# Side-chain swaps in a minibinder against an antibiotic biosynthesis monooxygenase

The target, an antibiotic biosynthesis monooxygenase from Rhodobacterales: MYSRIFTFCFQSLDAAKIGVGHLSTEIGGAIAQANIASLNILLHKEGKVTMVVRFDSLEDMNRFTQEQSRVLAGIQDVFKLREMTQNTAVSVYVFNREAATTIA

The starting minibinder, 76 residues long: GSTTTTHAVVFSDEDGAAYELEATRISDPDADVLLALNIRRSPRPGPNPRVPYRDDDGNLRRVSRRQFVEDMLAEV

The site centred on a target strand running from A37 to K45, flanked by helices bearing K17, V20, S24, I31 and A32. The binder's third strand paired with it through backbone hydrogen bonds from L34, L35, L37 and I39. The preceding binder loop met target H44 and K45, while the binder's helix lay against target K17, V20 and S24.

All structures and changes in binding described here were computed, not measured. Each round began from the best design so far, called the parent.

## 1. Positions 17, 41, 49 and 65

According to the model, swapping A to N at position 17, R to P at 41, P to N at 49 and R to F at 65 likely enhanced binding. Three positions gained steady contacts: binder N17 with target A32, P41 with target I31, and F65 with target S24. This packing plausibly helped, though no swap was isolated. All four were kept.

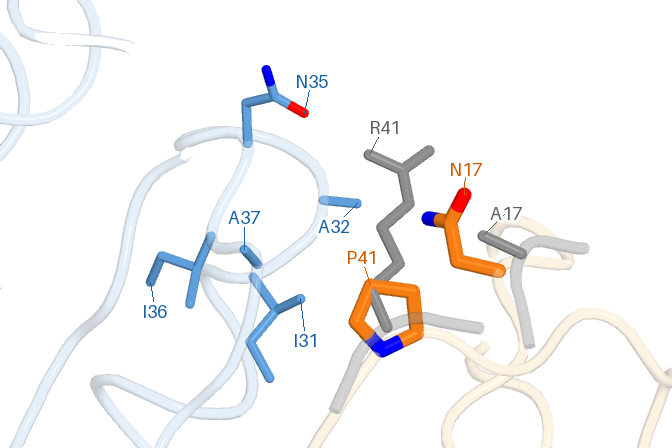
R to P at 41 and A to N at 17 near target I31 and A32, with old side chains gray, new ones orange and target residues blue. Here and below, any dashes link polar atoms that lie close in one sampled model; the text follows the consensus of the predictions, so the two can differ.

## 2. Positions 32 and 41

Carrying D to L at position 32 and P to L at 41, the binder formed a weaker predicted interaction than the parent. L32 kept its backbone bond to target K45 but lost the aspartate's hydrogen bond and packing with target H44. That may have outweighed the added contact between L41 and target A32.

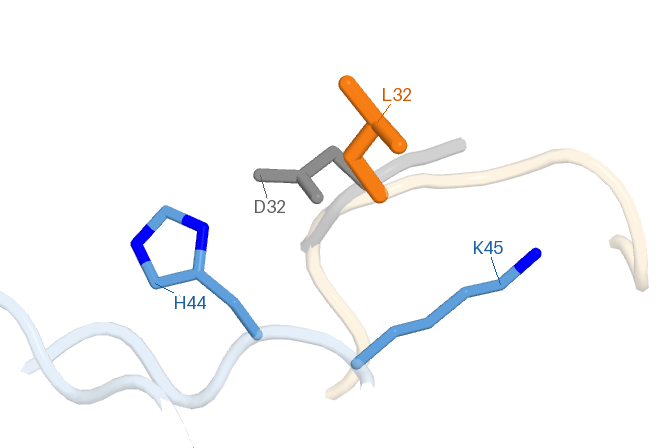
D to L at 32, beside target H44 and K45.

## 3. Positions 19, 33, 39 and 69

The variant with Y to I at position 19, V to H at 33, I to L at 39 and V to Y at 69 was predicted to bind far worse. H33 settled against target H44 while binder D32 stopped packing there, and the other swapped positions kept their partners. These small shifts hardly explain so large a loss.

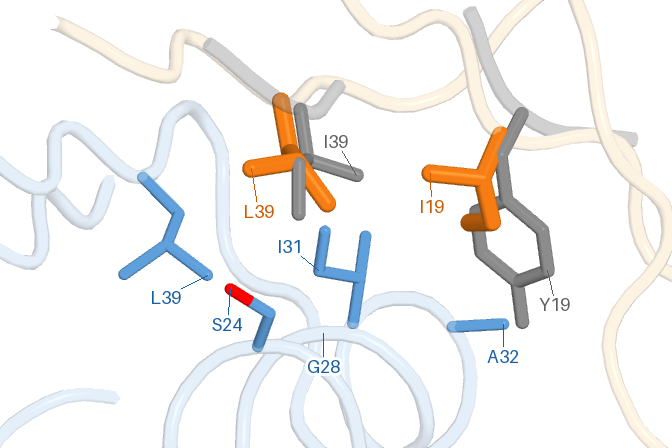
I to L at 39 and Y to I at 19, near target I31, A32 and L39.

## 4. Positions 37 and 73

Of the parent and the variant with L to D at both positions 37 and 73, the better predicted binder was the parent, by far. The variant could not be placed reliably on the target. L37 had paired with target I41, and L73 had rested on target K17 and V20. Charged groups are costly to bury, a likely difficulty here.

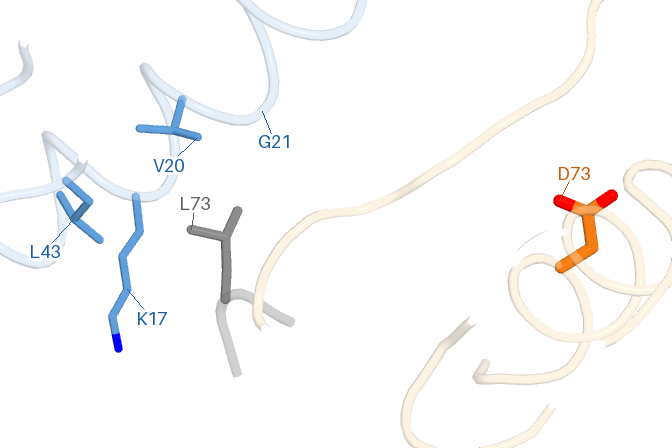
L to D at 73, overlaid on the parent's pose near target K17, V20 and L43.

## 5. Positions 17 and 73

In the model, swapping N to H at position 17 and L to V at 73 likely had little effect on binding. H17 still met target A32, and V73 still reached target K17 and V20, suggesting that a smaller nonpolar side chain sufficed there. The parent was retained.

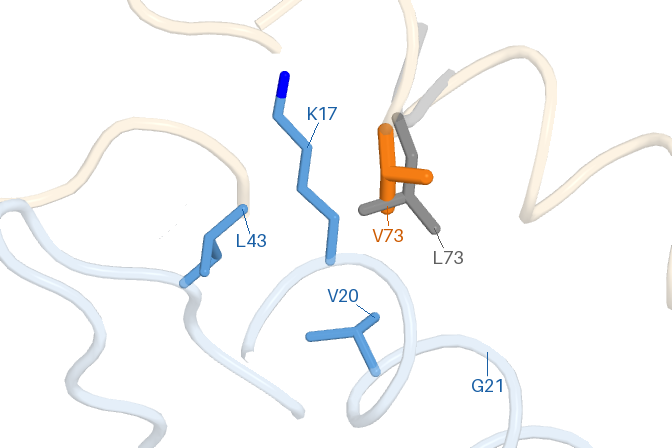
L to V at 73, near target K17, V20 and L43.

## 6. Positions 48, 70 and 75

With N to R at position 48 and E to R at both 70 and 75, the binder formed a stronger predicted interaction than the parent. None of these residues touched the target steadily before or after, so contacts do not explain the gain. The added positive charge might have acted at a distance. All three swaps were carried forward.

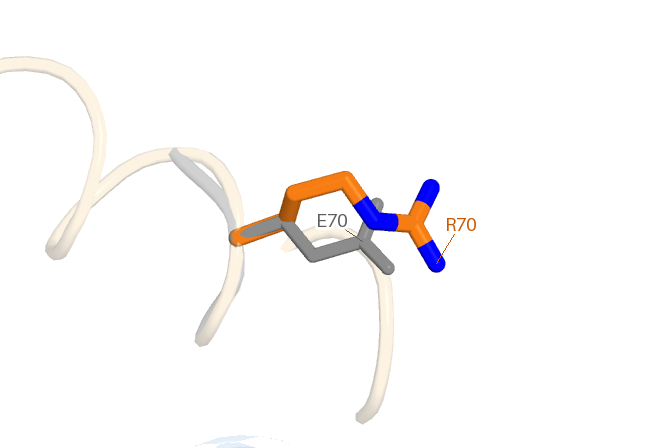
E to R at 70, with no target residue close enough to draw.

## 7. Positions 2, 29 and 35

The variant with S to A at position 2, P to D at 29 and L to F at 35 was predicted to bind about as well as the parent. Position 2 stayed off the interface, and D29 kept a backbone bond to target K45. Like leucine, F35 paired with and leaned on target L43, which apparently accepted either hydrophobic neighbour. The parent stayed.

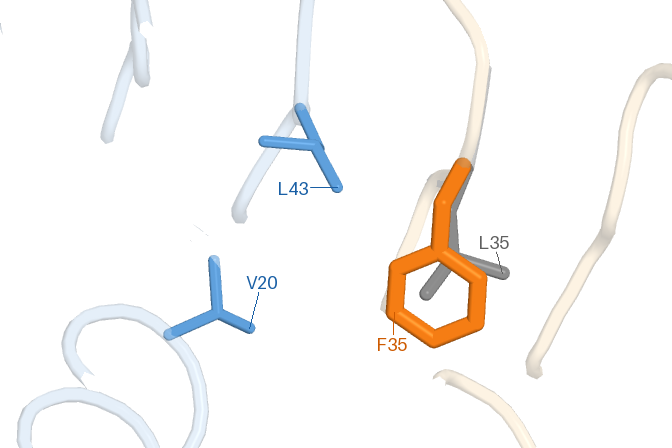
L to F at 35, beside target V20 and L43.

## 8. Positions 35, 38 and 40

Between the parent and the variant with L to A at position 35, N to Q at 38 and R to D at 40, the prediction strongly favored the parent. No trustworthy bound arrangement emerged. Binder L35, N38 and R40 had engaged target L43, N40 and S38 respectively, so changing all three may have undermined the strand pairing.

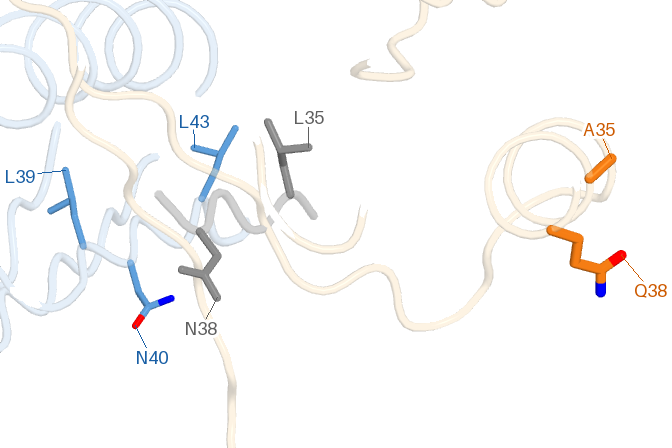
L to A at 35 and N to Q at 38, overlaid on the parent's pose near target N40 and L43.

## 9. Positions 30, 32, 38 and 73

By the model's account, swapping D to R at position 30, D to P at 32, N to Q at 38 and L to F at 73 likely diminished binding greatly. Position 30 still only grazed target K45, but P32 and Q38 lost the hydrogen bonds to target H44 and N40. F73 traded target K17 for target L43, and binder V76 also stopped packing on that lysine. Any of these losses could have contributed.

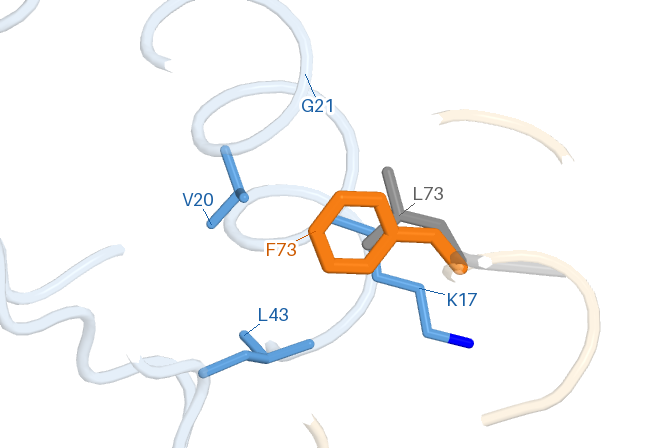
L to F at 73, near target K17, V20 and L43.

## 10. Positions 34, 39 and 65

Carrying L to P at position 34, I to A at 39 and F to R at 65, the binder formed a far weaker predicted interaction. A39 lost its packing on target I31 and L39, and R65 only brushed target S24. P34 lost contact with target L13 and K45 and the backbone bond to target L43, while the adjoining loop's hydrogen bonds rearranged. Proline has no backbone NH to donate, making it a plausible culprit in a paired strand.

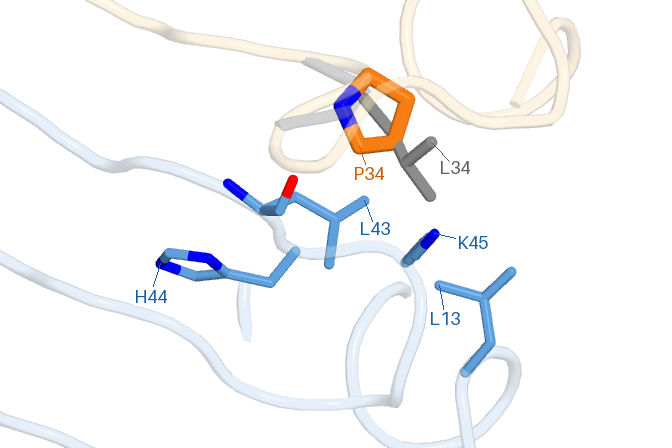
L to P at 34, near target L13, L43, H44 and K45.

## 11. Positions 32 and 35

The variant with D to S at position 32 and L to E at 35 was predicted to bind far worse, and its placement was uncertain. It removed the aspartate that had bonded to target H44 and put a charge where leucine had covered target L43. Either change could have unsettled this end of the interface.

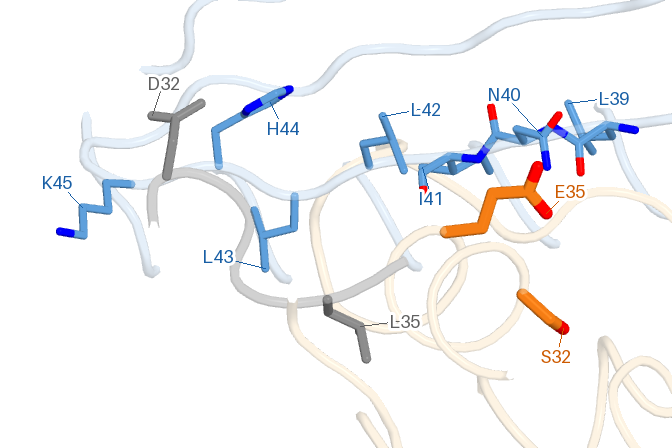
D to S at 32 and L to E at 35, overlaid on the parent's pose along target L39 to K45.

## 12. Positions 32, 37, 66 and 73

Of the parent and the variant with D to Y at position 32, L to W at 37, R to T at 66 and L to I at 73, the better modelled binder was the parent. W37 gained contacts with target V20, S24 and N40, while T66 and I73 changed little. However, binder positions 31, 32 and 38 lost hydrogen bonds to target K45, H44 and N40 respectively. The new contacts apparently did not compensate.

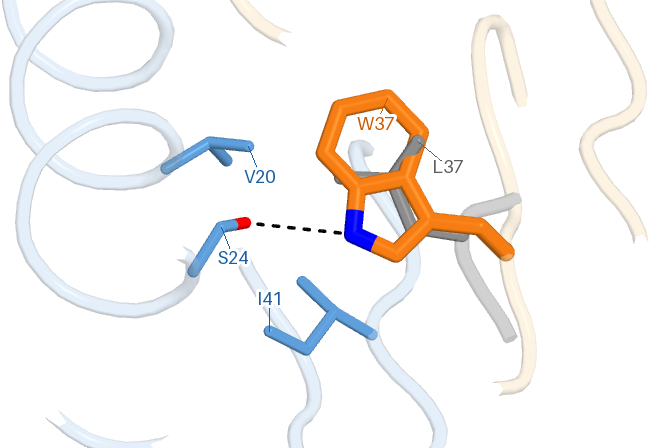
L to W at 37, near target V20, S24 and I41.

## 13. Positions 12, 31 and 41

The model indicated that swapping S to P at position 12, A to D at 31 and P to R at 41 likely diminished binding. D31 kept its backbone bond to target K45, but position 41 moved from target I31 to A32, and binder R40 left target S38. P12, away from the interface, may also have strained the binder's first strand.

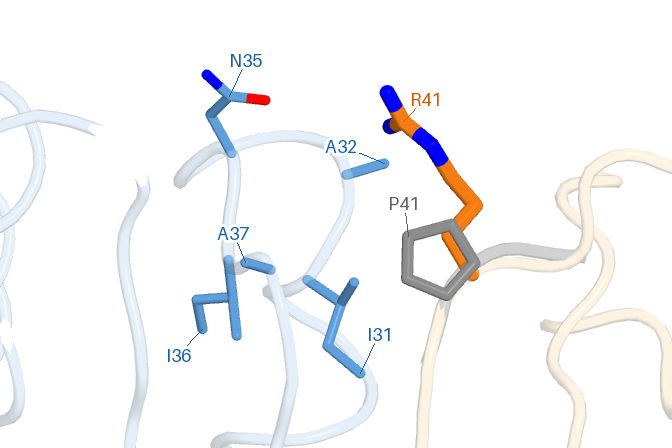
P to R at 41, near target I31 and A32.

## 14. Positions 11 and 39

With F to W at position 11 and I to A at 39, the binder formed a stronger predicted interaction than the parent. W11 made no steady target contact. A39 gave up packing on target I31 and L39 but kept its backbone pairing, and binder V69 gained contact with target S24. Perhaps the helix seated better, though neither swap can be credited alone. Both were kept, and the result suggests that A39 did not by itself cause the loss in round 10.

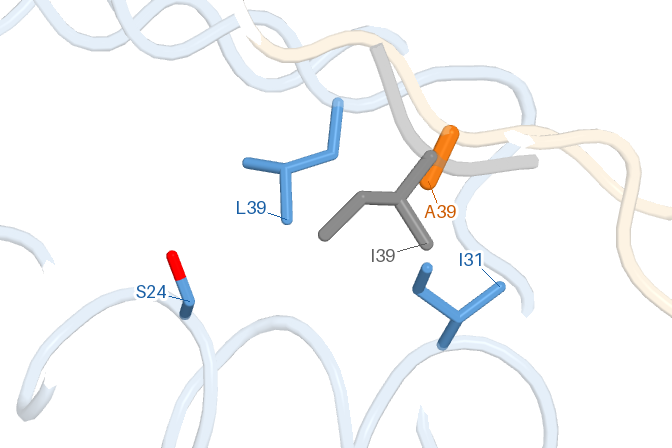
I to A at 39, near target S24, I31 and L39.

## 15. Positions 29 and 34

The variant with P to N at position 29 and L to M at 34 was expected to bind about as well as the parent. Both positions kept their contacts, with flexible, nonpolar methionine apparently standing in for leucine against target L13, H44 and K45. Elsewhere, binder A8 gained a backbone bond to target T102, and V76 lost its packing on target K17. Neither swap was kept.

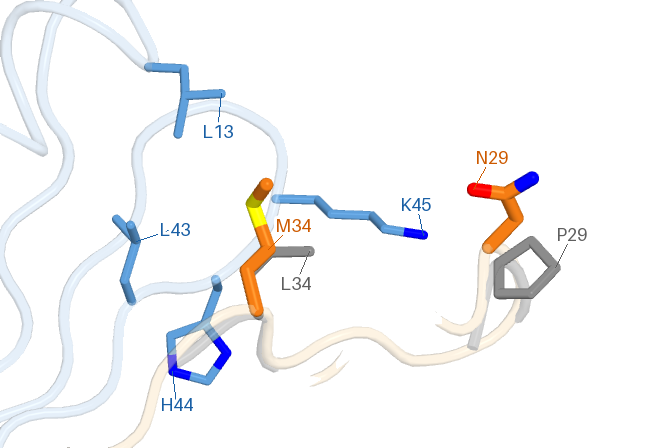
L to M at 34 and P to N at 29, near target L13, H44 and K45.

## 16. Positions 17 and 66

Between the parent and the variant with N to M at position 17 and R to K at 66, the parent was much the better predicted binder. M17 still met target A32, and K66 still only skimmed target T25. Binder R40 left target S38, while binder D15 and N38 gained contacts. The contacts leave the large drop unexplained.

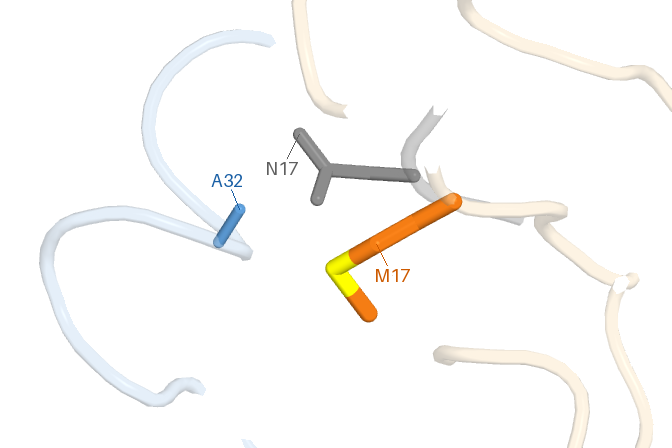
N to M at 17, beside target A32.

## 17. Positions 37 and 65

According to the model, swapping L to S at position 37 and F to S at 65 likely diminished binding. S37 added hydrogen bonds to the target strand, and binder E22 formed a salt bridge with target R97. Yet S65 no longer reached target S24, N38 lost its bond to target N40, and D32 stopped packing on target H44. The new polar contacts seemingly could not make up the difference.

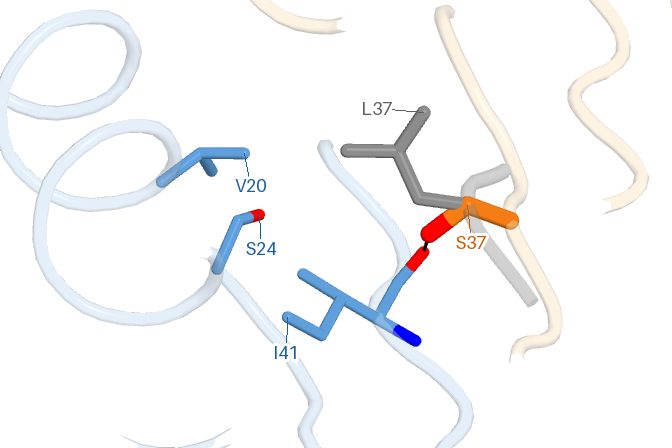
L to S at 37, near target V20, S24 and I41.

## What this target wants from a binder

The best design came from round 14 and was predicted to bind far better than the start. It combined the swaps of rounds 1, 6 and 14.

Its sequence: GSTTTTHAVVWSDEDGNAYELEATRISDPDADVLLALNARPSPRPGPRNRVPYRDDDGNLRRVSFRQFVRDMLARV

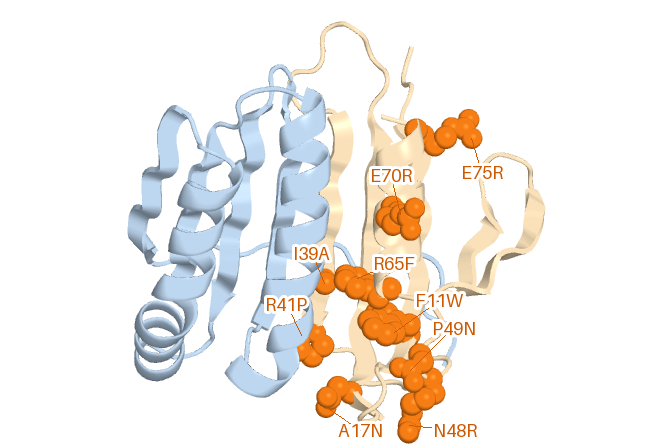
The final complex, with the target pale blue, the binder pale orange and side chains that differ from the start as orange spheres.

The predictions favored a binder strand paired with target L39, I41 and L43 through positions 34, 35, 37 and 39. Nonpolar side chains suited it: L or M at 34, L or F at 35, and L at 37, with alanine sufficient at 39. They also favored D32 and N38, hydrogen bonded to target H44 and N40. Every variant replacing either fared worse, although always alongside other swaps.

Around that strand, the favored arrangement put binder Y19 and P41 on target I31, N or H at 17 on target A32, F65 and V69 on target S24, and L or V at 73 on target K17 and V20. Arginines at 48, 70 and 75 helped as a group without steady contact.

The predictions argued against proline at 34, acidic residues at 35, 37 or 73, and trading established packing for extra hydrogen bonds. Each caution is an inference from combined swaps.